# Mutations in a minibinder against a bacterial CPCC domain protein

Target, a bacterial cysteine-rich CPCC domain-containing protein: MTRDEAIRHLVQRDLAGLSSKERSSLLLDWWSIDADDPQYNGLPDLLKLLISRFDEPDDPTKPVYDPLLKIALAYKYTGVINAYLQNQTALLGWDETIEGDVEAMVACPCCGYRSLQERGAYDICHVCFWEDDGTTDSERISGPNHMTLGEAQRNFRRIGAVTEAFRRYVLPDG

Starting minibinder, 72 residues: MSEGVYSEMRNALLNYQIFGNVKAGKKFLDLSEKLLRQAIEHGDKENLEALIQFYEDHPGQFEKIIELVLKN

Modelled complex:
Amino acid sequence: MTRDEAIRHLVQRDLAGLSSKERSSLLLDWWSIDADDPQYNGLPDLLKLLISRFDEPDDPTKPVYDPLLKIALAYKYTGVINAYLQNQTALLGWDETIEGDVEAMVACPCCGYRSLQERGAYDICHVCFWEDDGTTDSERISGPNHMTLGEAQRNFRRIGAVTEAFRRYVLPDG
Amino acid sequence: MSEGVYSEMRNALLNYQIFGNVKAGKKFLDLSEKLLRQAIEHGDKENLEALIQFYEDHPGQFEKIIELVLKN
């Protein structure tokens, strides 16, 4: 199957698993989409009107918002390697190789996925949430991350992100 | 350090980076102003320190976003 087909299957799984709170958070995050975004024109006209006329969605559980949620969920797979997509689709029952080129972006030094436009621009990886200050020494503390690159890499392997605080953007008690 | 407000600001910065438009930039600045005002009004030193640390950790980012918003 193609990368696009694999990602569509995973997005459908992920969409079905979203809570009302998670739907609200994603919709608010993605409500800034406009006509400059290539995917905006593919949205249903009613949804474009809602985005343009209102500052936020009304009821995050309404199916009218599903097309924007699919864009938001698909974005999470940008730069992800084909081996990961194949493993995840295999869990859904698809016994196929994944074909197609990974996006031509720069690998994040923490997670290895191609999530950055360039190194050292303080861009935040959407996969692991490493903020890339250009660190190359795995033992030097990175200011914006408050840890070394080595620590961030170990955390990613353990929990999928640089810290627990960035998992799904849930705020801890504090 | 309060992970709550720092993480909110990091998420807002990521959302700005996804879109790079005036709407996202204004949303980021509005959130920053709101959180700062709340920390001051409530005397929340921990949240205030976290917001200051966020600014110090992101040299030039606020200035870039302010410039985008003010030019449009």
């Amino acid at each position: 199957m193609t990368r696009d087909e694999a990602i569509r299957h995973l997005v459908q799984r992920d969409l079905a698993g979203l809570s009302s709170k998670e739907r609200s958070s994603l919709l608010l995050d993605w409500w800034s989409i406009d006509a400059d975004d290539p995917q905006y024109n593919g949205l249903p006209d009613l949804l474009k009107l809602l985005i343009s006329r209102f500052d936020e969605p009304d009821d995050p559980t309404k199916p009218v918002y599903d097309p924007l949620l699919k864009i938001a969920l698909a974005y999470k797979y940008t730069g992800v390697i084909n081996a990961y997509l194949q493993n995840q689709t295999a869990l859904l029952g698809w016994d196929e190789t994944i074909e197609g080129d990974v996006e031509a972006m720069v690998a994040c030094p923490c997670c290895g996925y191609r999530s950055l436009q360039e190194r050292g621009a303080y861009d935040i990886c959407h996969v692991c949430f490493w903020e890339d200050d250009g660190t190359t020494d795995s033992e030097r503390i990175s200011g914006p991350n408050h840890m070394t690159l080595g620590e961030a890499q170990r955390n990613f392997r353990r929990i999928g992100a640089v810290t627990e605080a960035f998992r799904r953007y849930v705020l801890p008690d504090g | 350090m309060s992970e709550g407000v720092y993480s909110e600001m990091r998420n807002a910065l990521l959302n700005y980076q996804i879109f790079g438009n005036v709407k996202a930039g204004k949303k980021f600045l509005d959130l920053s102003e709101k959180l700062l005002r709340q920390a001051i009004e409530h005397g929340d030193k921990e949240n205030l320190e976290a917001l200051i640390q966020f600014y110090e950790d992101h040299p030039g980012q606020f200035e870039k976003i302010i410039e985008l918003v003010l030019k449009n």

The target site combines hydrophobic side chains, including Trp30, Ile124, Phe129, Phe166 and Tyr169, with exposed backbone and the acidic Asp29, Asp34 and Glu131. The binder lays helix 1 across this surface. Its helix 2 meets the target backbone at Leu28 and Trp31, while its N-terminus and the end of helix 3 approach target His146. All structures and binding effects described here are computed estimates that await experimental testing.

## N11Y

Replacing Asn11 in binder helix 1 with tyrosine is computed to be strongly favorable relative to the starting design. Asn11 hydrogen-bonds to target Asp29 and rests against Tyr169. Tyr11 keeps both interactions and adds packing with target Asp29 and Phe129, while binder Arg10 gains contact with target Ile124. The larger side chain probably fills this aromatic patch more fully. The variant becomes the running best.

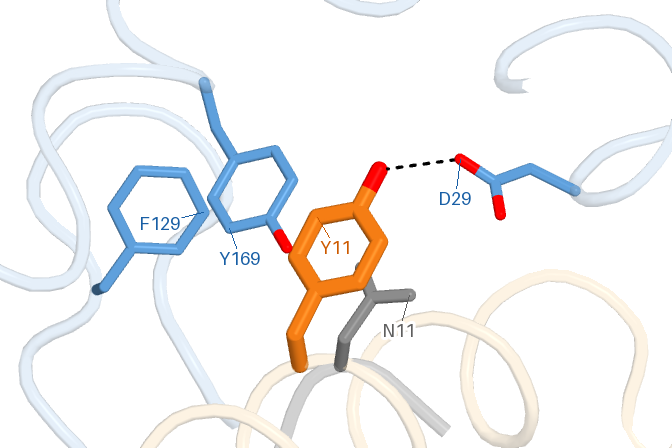
N11Y with target Asp29, Phe129 and Tyr169, showing the old side chain in gray, the new one in orange and target residues in blue. Each close-up shows one of several predicted models, with close polar atoms joined by dashes; the text goes by what most predictions agree on, which may be fewer bonds.

## R10K and Y11L

Combining R10K and Y11L in helix 1 gives a better predicted binder than the running best. Lys10 keeps the arginine's hydrogen bonds to target Asn145 and the Pro144 backbone, but loses the one to the Phe129 backbone and lies against Glu131 without the former salt bridge. Leu11 gives up target Asp29, retains Phe129 and Tyr169, and reaches Phe166. Binder Asn15 also loses its packing with Asp29.

Leucine may fit the aromatic cluster well enough to offset the lost polar interactions, although the two mutations cannot be credited separately. Both are carried forward in the new running best.

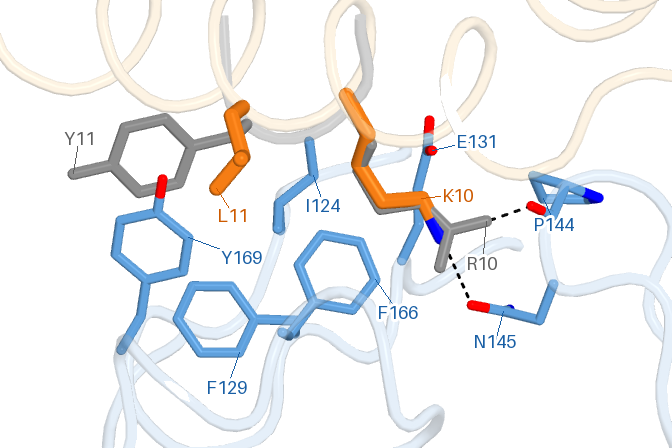
R10K and Y11L with target Ile124, Phe129, Glu131, Pro144, Asn145, Phe166 and Tyr169.

## G4E

G4E, early in binder helix 1, is strongly disfavored by the calculation. Gly4 has no consistent contact with the target, and the variant cannot be placed reliably, so contacts do not explain the result. The position may lack room for a large, charged side chain.

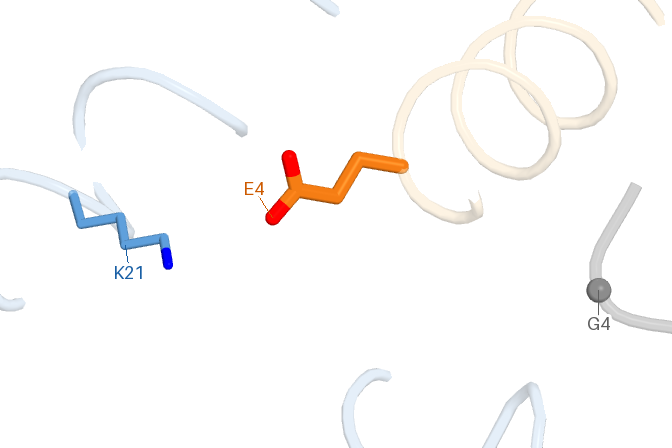
G4E overlaid on the earlier pose, with target Lys21.

## L14K and F19R

Together, the helix 1 mutations L14K and F19R are expected to hurt considerably. In the running best, Leu14 sits against target Ile124, His126 and Phe129, and Phe19 covers target Trp30, Ser32 and Ile33. The variant has no well-defined binding mode. Burying positive charges on these largely nonpolar surfaces is probably costly, though either mutation could dominate.

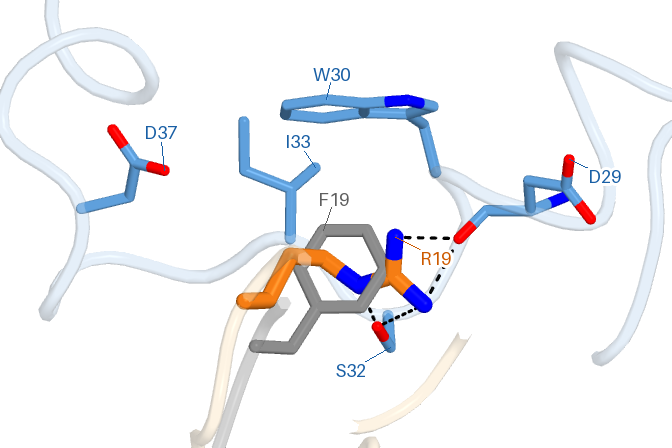
F19R with target Asp29, Trp30, Ser32, Ile33 and Asp37.

## K27I

The K27I variant is a much poorer predicted binder than the running best. Lys27, in binder helix 2, hydrogen-bonds to the backbone of target Leu28. Isoleucine is shorter and has no side-chain donor, which may explain why the modelled complex becomes uncertain. Lys27 is retained.

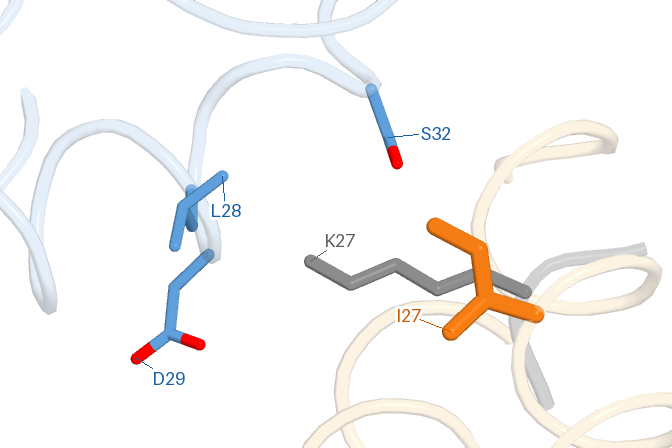
K27I overlaid on the earlier pose, with target Leu28, Asp29 and Ser32.

## G4E and L11N

Pairing G4E with L11N is computed to be highly unfavorable, and no dependable interface emerges. Small, polar asparagine seems a poor substitute for binder Leu11 among target Phe129, Phe166 and Tyr169. However, G4E alone already carries a large penalty, so this variant does not reveal the cost of L11N.

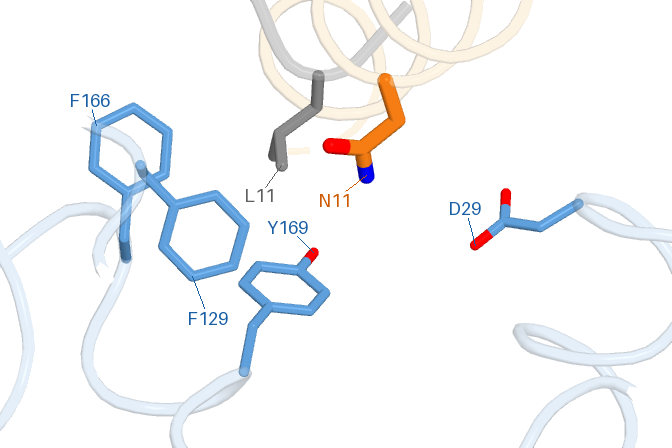
L11N overlaid on the earlier pose, with target Asp29, Phe129, Phe166 and Tyr169.

## H58N

The calculation strongly disfavors H58N, in the loop after binder helix 3. His58 both hydrogen-bonds to target Glu131 and lies against it, whereas the variant's placement is unresolved. Asparagine can also donate hydrogen bonds, so the loss suggests that the reach or shape of the imidazole ring matters.

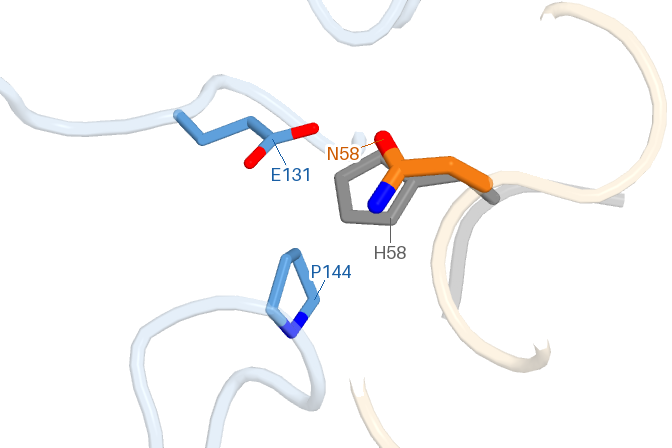
H58N overlaid on the earlier pose, with target Glu131 and Pro144.

## D57I

In binder helix 3, D57I is expected to hurt substantially. Asp57 touches target Pro144 and hydrogen-bonds to His146. Isoleucine cannot form that bond, and its branched side chain may fit poorly against this target loop. The variant yields no trustworthy arrangement from which to read new contacts.

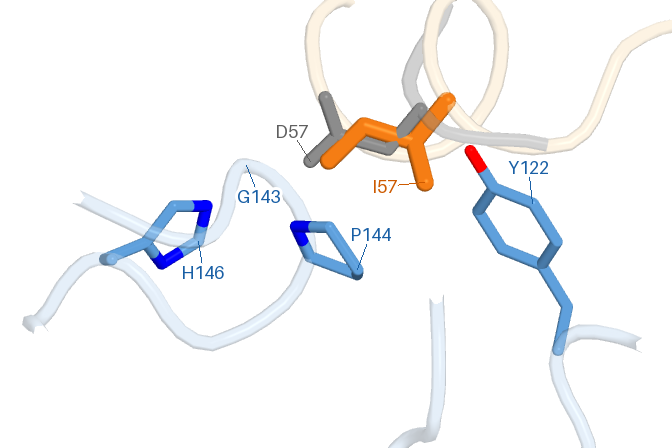
D57I overlaid on the earlier pose, with target Tyr122, Gly143, Pro144 and His146.

## L11Y and H58I

With L11Y and H58I, the design is a far poorer predicted binder, and its orientation on the target is uncertain. Tyrosine replaces binder Leu11 at the aromatic cluster, while isoleucine removes the hydrogen bond from binder His58 to target Glu131. Because Tyr11 is accommodated alongside Arg10 and H58N alone is costly, H58I is the likelier cause, although it is not isolated.

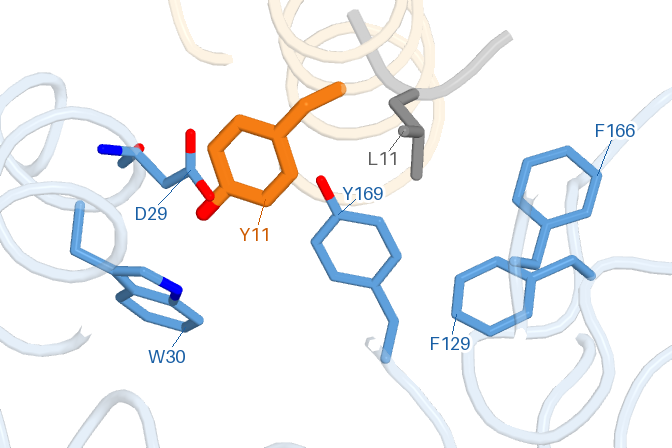
L11Y overlaid on the earlier pose, with target Asp29, Trp30, Phe129, Phe166 and Tyr169.

## I18Q

I18Q is computed to be very unfavorable. Ile18, near the end of binder helix 1, nestles against target Trp30 and Tyr75, and with glutamine the model finds no convincing complex. A flexible polar amide is presumably a poor match for rings that otherwise meet a compact hydrocarbon.

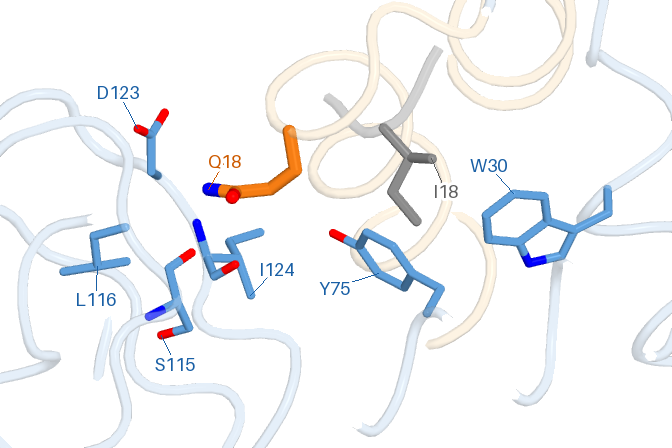
I18Q overlaid on the earlier pose, with target residues including Trp30, Tyr75 and Ile124.

## F19E

At the next binder position, F19E is heavily disfavored by the calculation. The Phe19 ring lies across target Trp30, Ser32 and Ile33, while the contacts of Glu19 cannot be assigned reliably. Glutamate removes nonpolar surface and may be repelled by nearby target Asp29 and Asp37. The earlier variant containing F19R is also consistent with a need for a hydrophobic side chain here.

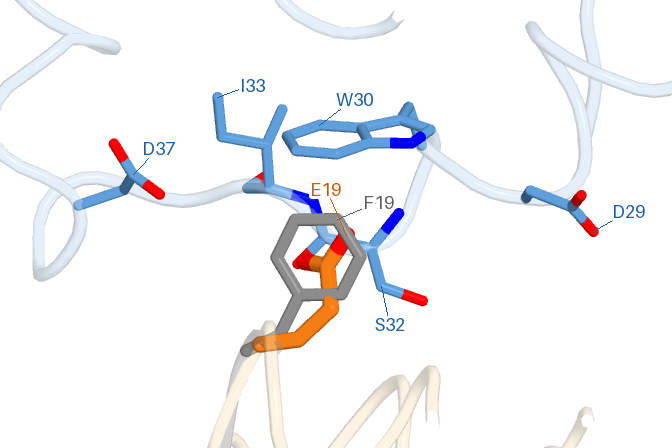
F19E overlaid on the earlier pose, with target Asp29, Trp30, Ser32, Ile33 and Asp37.

## L11M

L11M gives a poorer predicted binder than the running best. Like leucine, Met11 contacts target Phe129, Phe166 and Tyr169. Elsewhere, binder Ser7 gains contact with target Ala165, and binder Asn15 gains a hydrogen bond to target Ser32. These contacts do not account for the decline, though ordering the more flexible methionine may carry a cost. Leu11 stays.

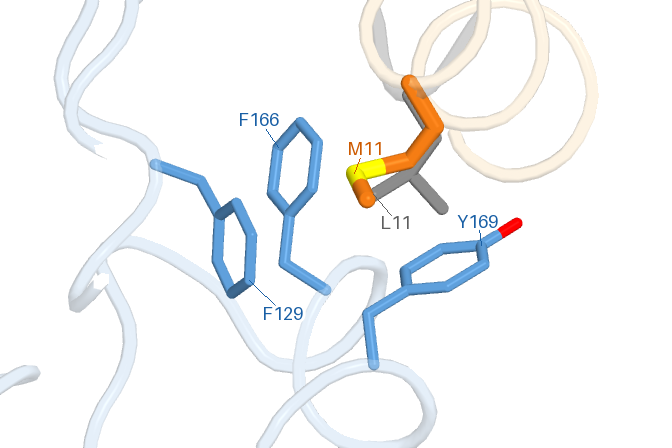
L11M with target Phe129, Phe166 and Tyr169.

## K23W

Introducing K23W into binder helix 2 is expected to hurt greatly. Lys23 runs along target Trp31 and Ser32 and hydrogen-bonds to the Trp31 backbone. The variant has no clear docking geometry, possibly because a rigid, bulky indole cannot follow the path of the slender lysine.

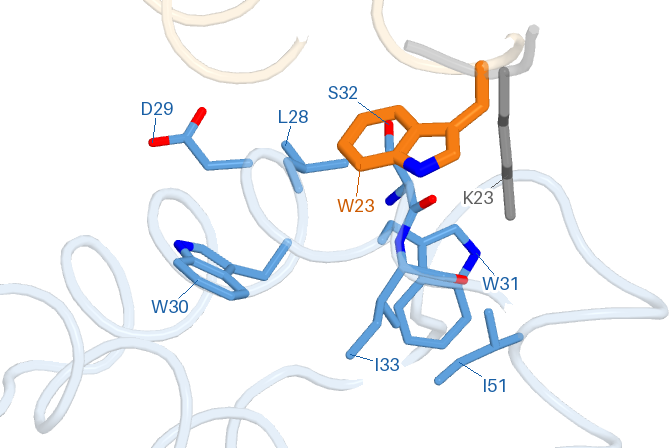
K23W overlaid on the earlier pose, with target residues including Trp31, Ser32 and Ile51.

## M1R

The calculation sharply disfavors M1R, at the binder's N-terminus. Met1 leans on target His146, and with arginine the binder's position becomes doubtful. A charged group may suit that contact less well than methionine does, but so limited an interaction does not readily explain the size of the effect.

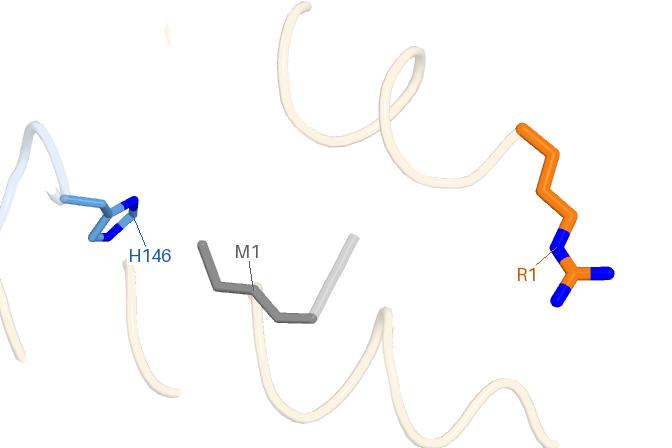
M1R overlaid on the earlier pose, with target His146.

## L11F

Relative to the running best, L11F is computed to be unfavorable. Phe11 keeps leucine's contacts with target Phe129, Phe166 and Tyr169 and extends to Asp29, while binder Gln17 loses its packing with target Ile124. The ring may shift helix 1 slightly, and unlike tyrosine it offers Asp29 no hydroxyl.

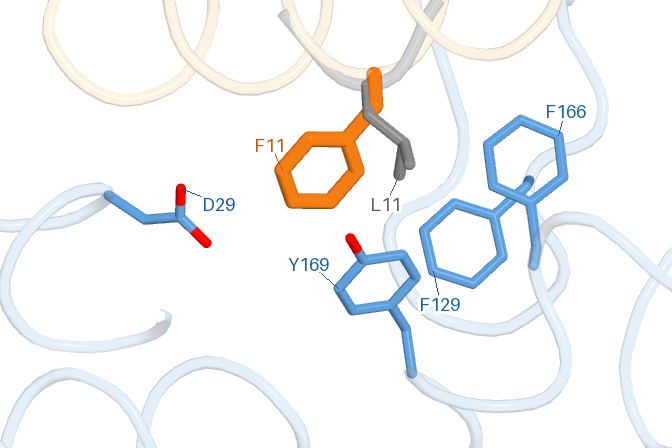
L11F with target Asp29, Phe129, Phe166 and Tyr169.

## Y6F and K23E

The variant carrying Y6F and K23E is a much poorer predicted binder, with no reliably modelled interface. Y6F removes the hydroxyl available to bond with the target Pro144 backbone. K23E replaces the donor to the target Trp31 backbone with a negative charge near target Asp34. Either change could be responsible, and neither is kept.

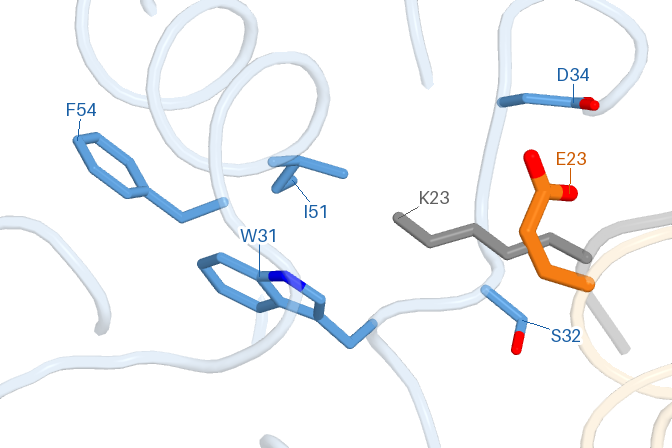
K23E overlaid on the earlier pose, with target Trp31, Ser32, Asp34, Ile51 and Phe54.

## The resulting design

The best design overall carries R10K and N11L relative to the start, and is a far better predicted binder with a confidently modelled interface.

Final sequence: MSEGVYSEMKLALLNYQIFGNVKAGKKFLDLSEKLLRQAIEHGDKENLEALIQFYEDHPGQFEKIIELVLKN

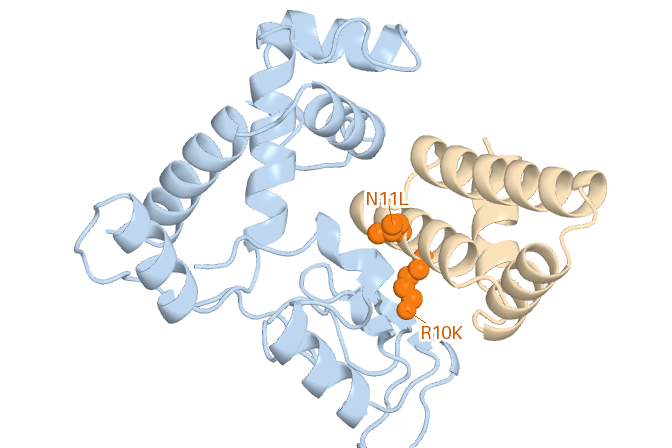
The whole final complex, with the target in pale blue, the binder in pale orange and the R10K and N11L side chains as orange spheres.

## What the target wants from a binder

The predictions favor a hydrophobic face on binder helix 1: Leu11 against target Phe129, Phe166 and Tyr169, Leu14 against Ile124 and Phe129, and Ile18 and Phe19 around Trp30. At position 11, tyrosine is strongly preferred to asparagine alongside Arg10, and leucine is preferred to methionine or phenylalanine alongside Lys10. Shape appears to matter more than extra contacts.

Around this face, the predictions favor polar side chains of suitable reach. Binder Tyr6 and Lys10 bond to the target Pro144 backbone, and binder Lys23 and Lys27 to the target backbone at Trp31 and Leu28. Binder Asp57 and His58 pair with target His146 and Glu131, respectively.

The calculations argue against charged or polar replacements on the hydrophobic face, and against bulky nonpolar residues in place of the surrounding hydrogen-bonding groups. They also disfavor asparagine at binder position 58, glutamate at position 4 and arginine at position 1, so even positions with little or no target contact are not necessarily free to change.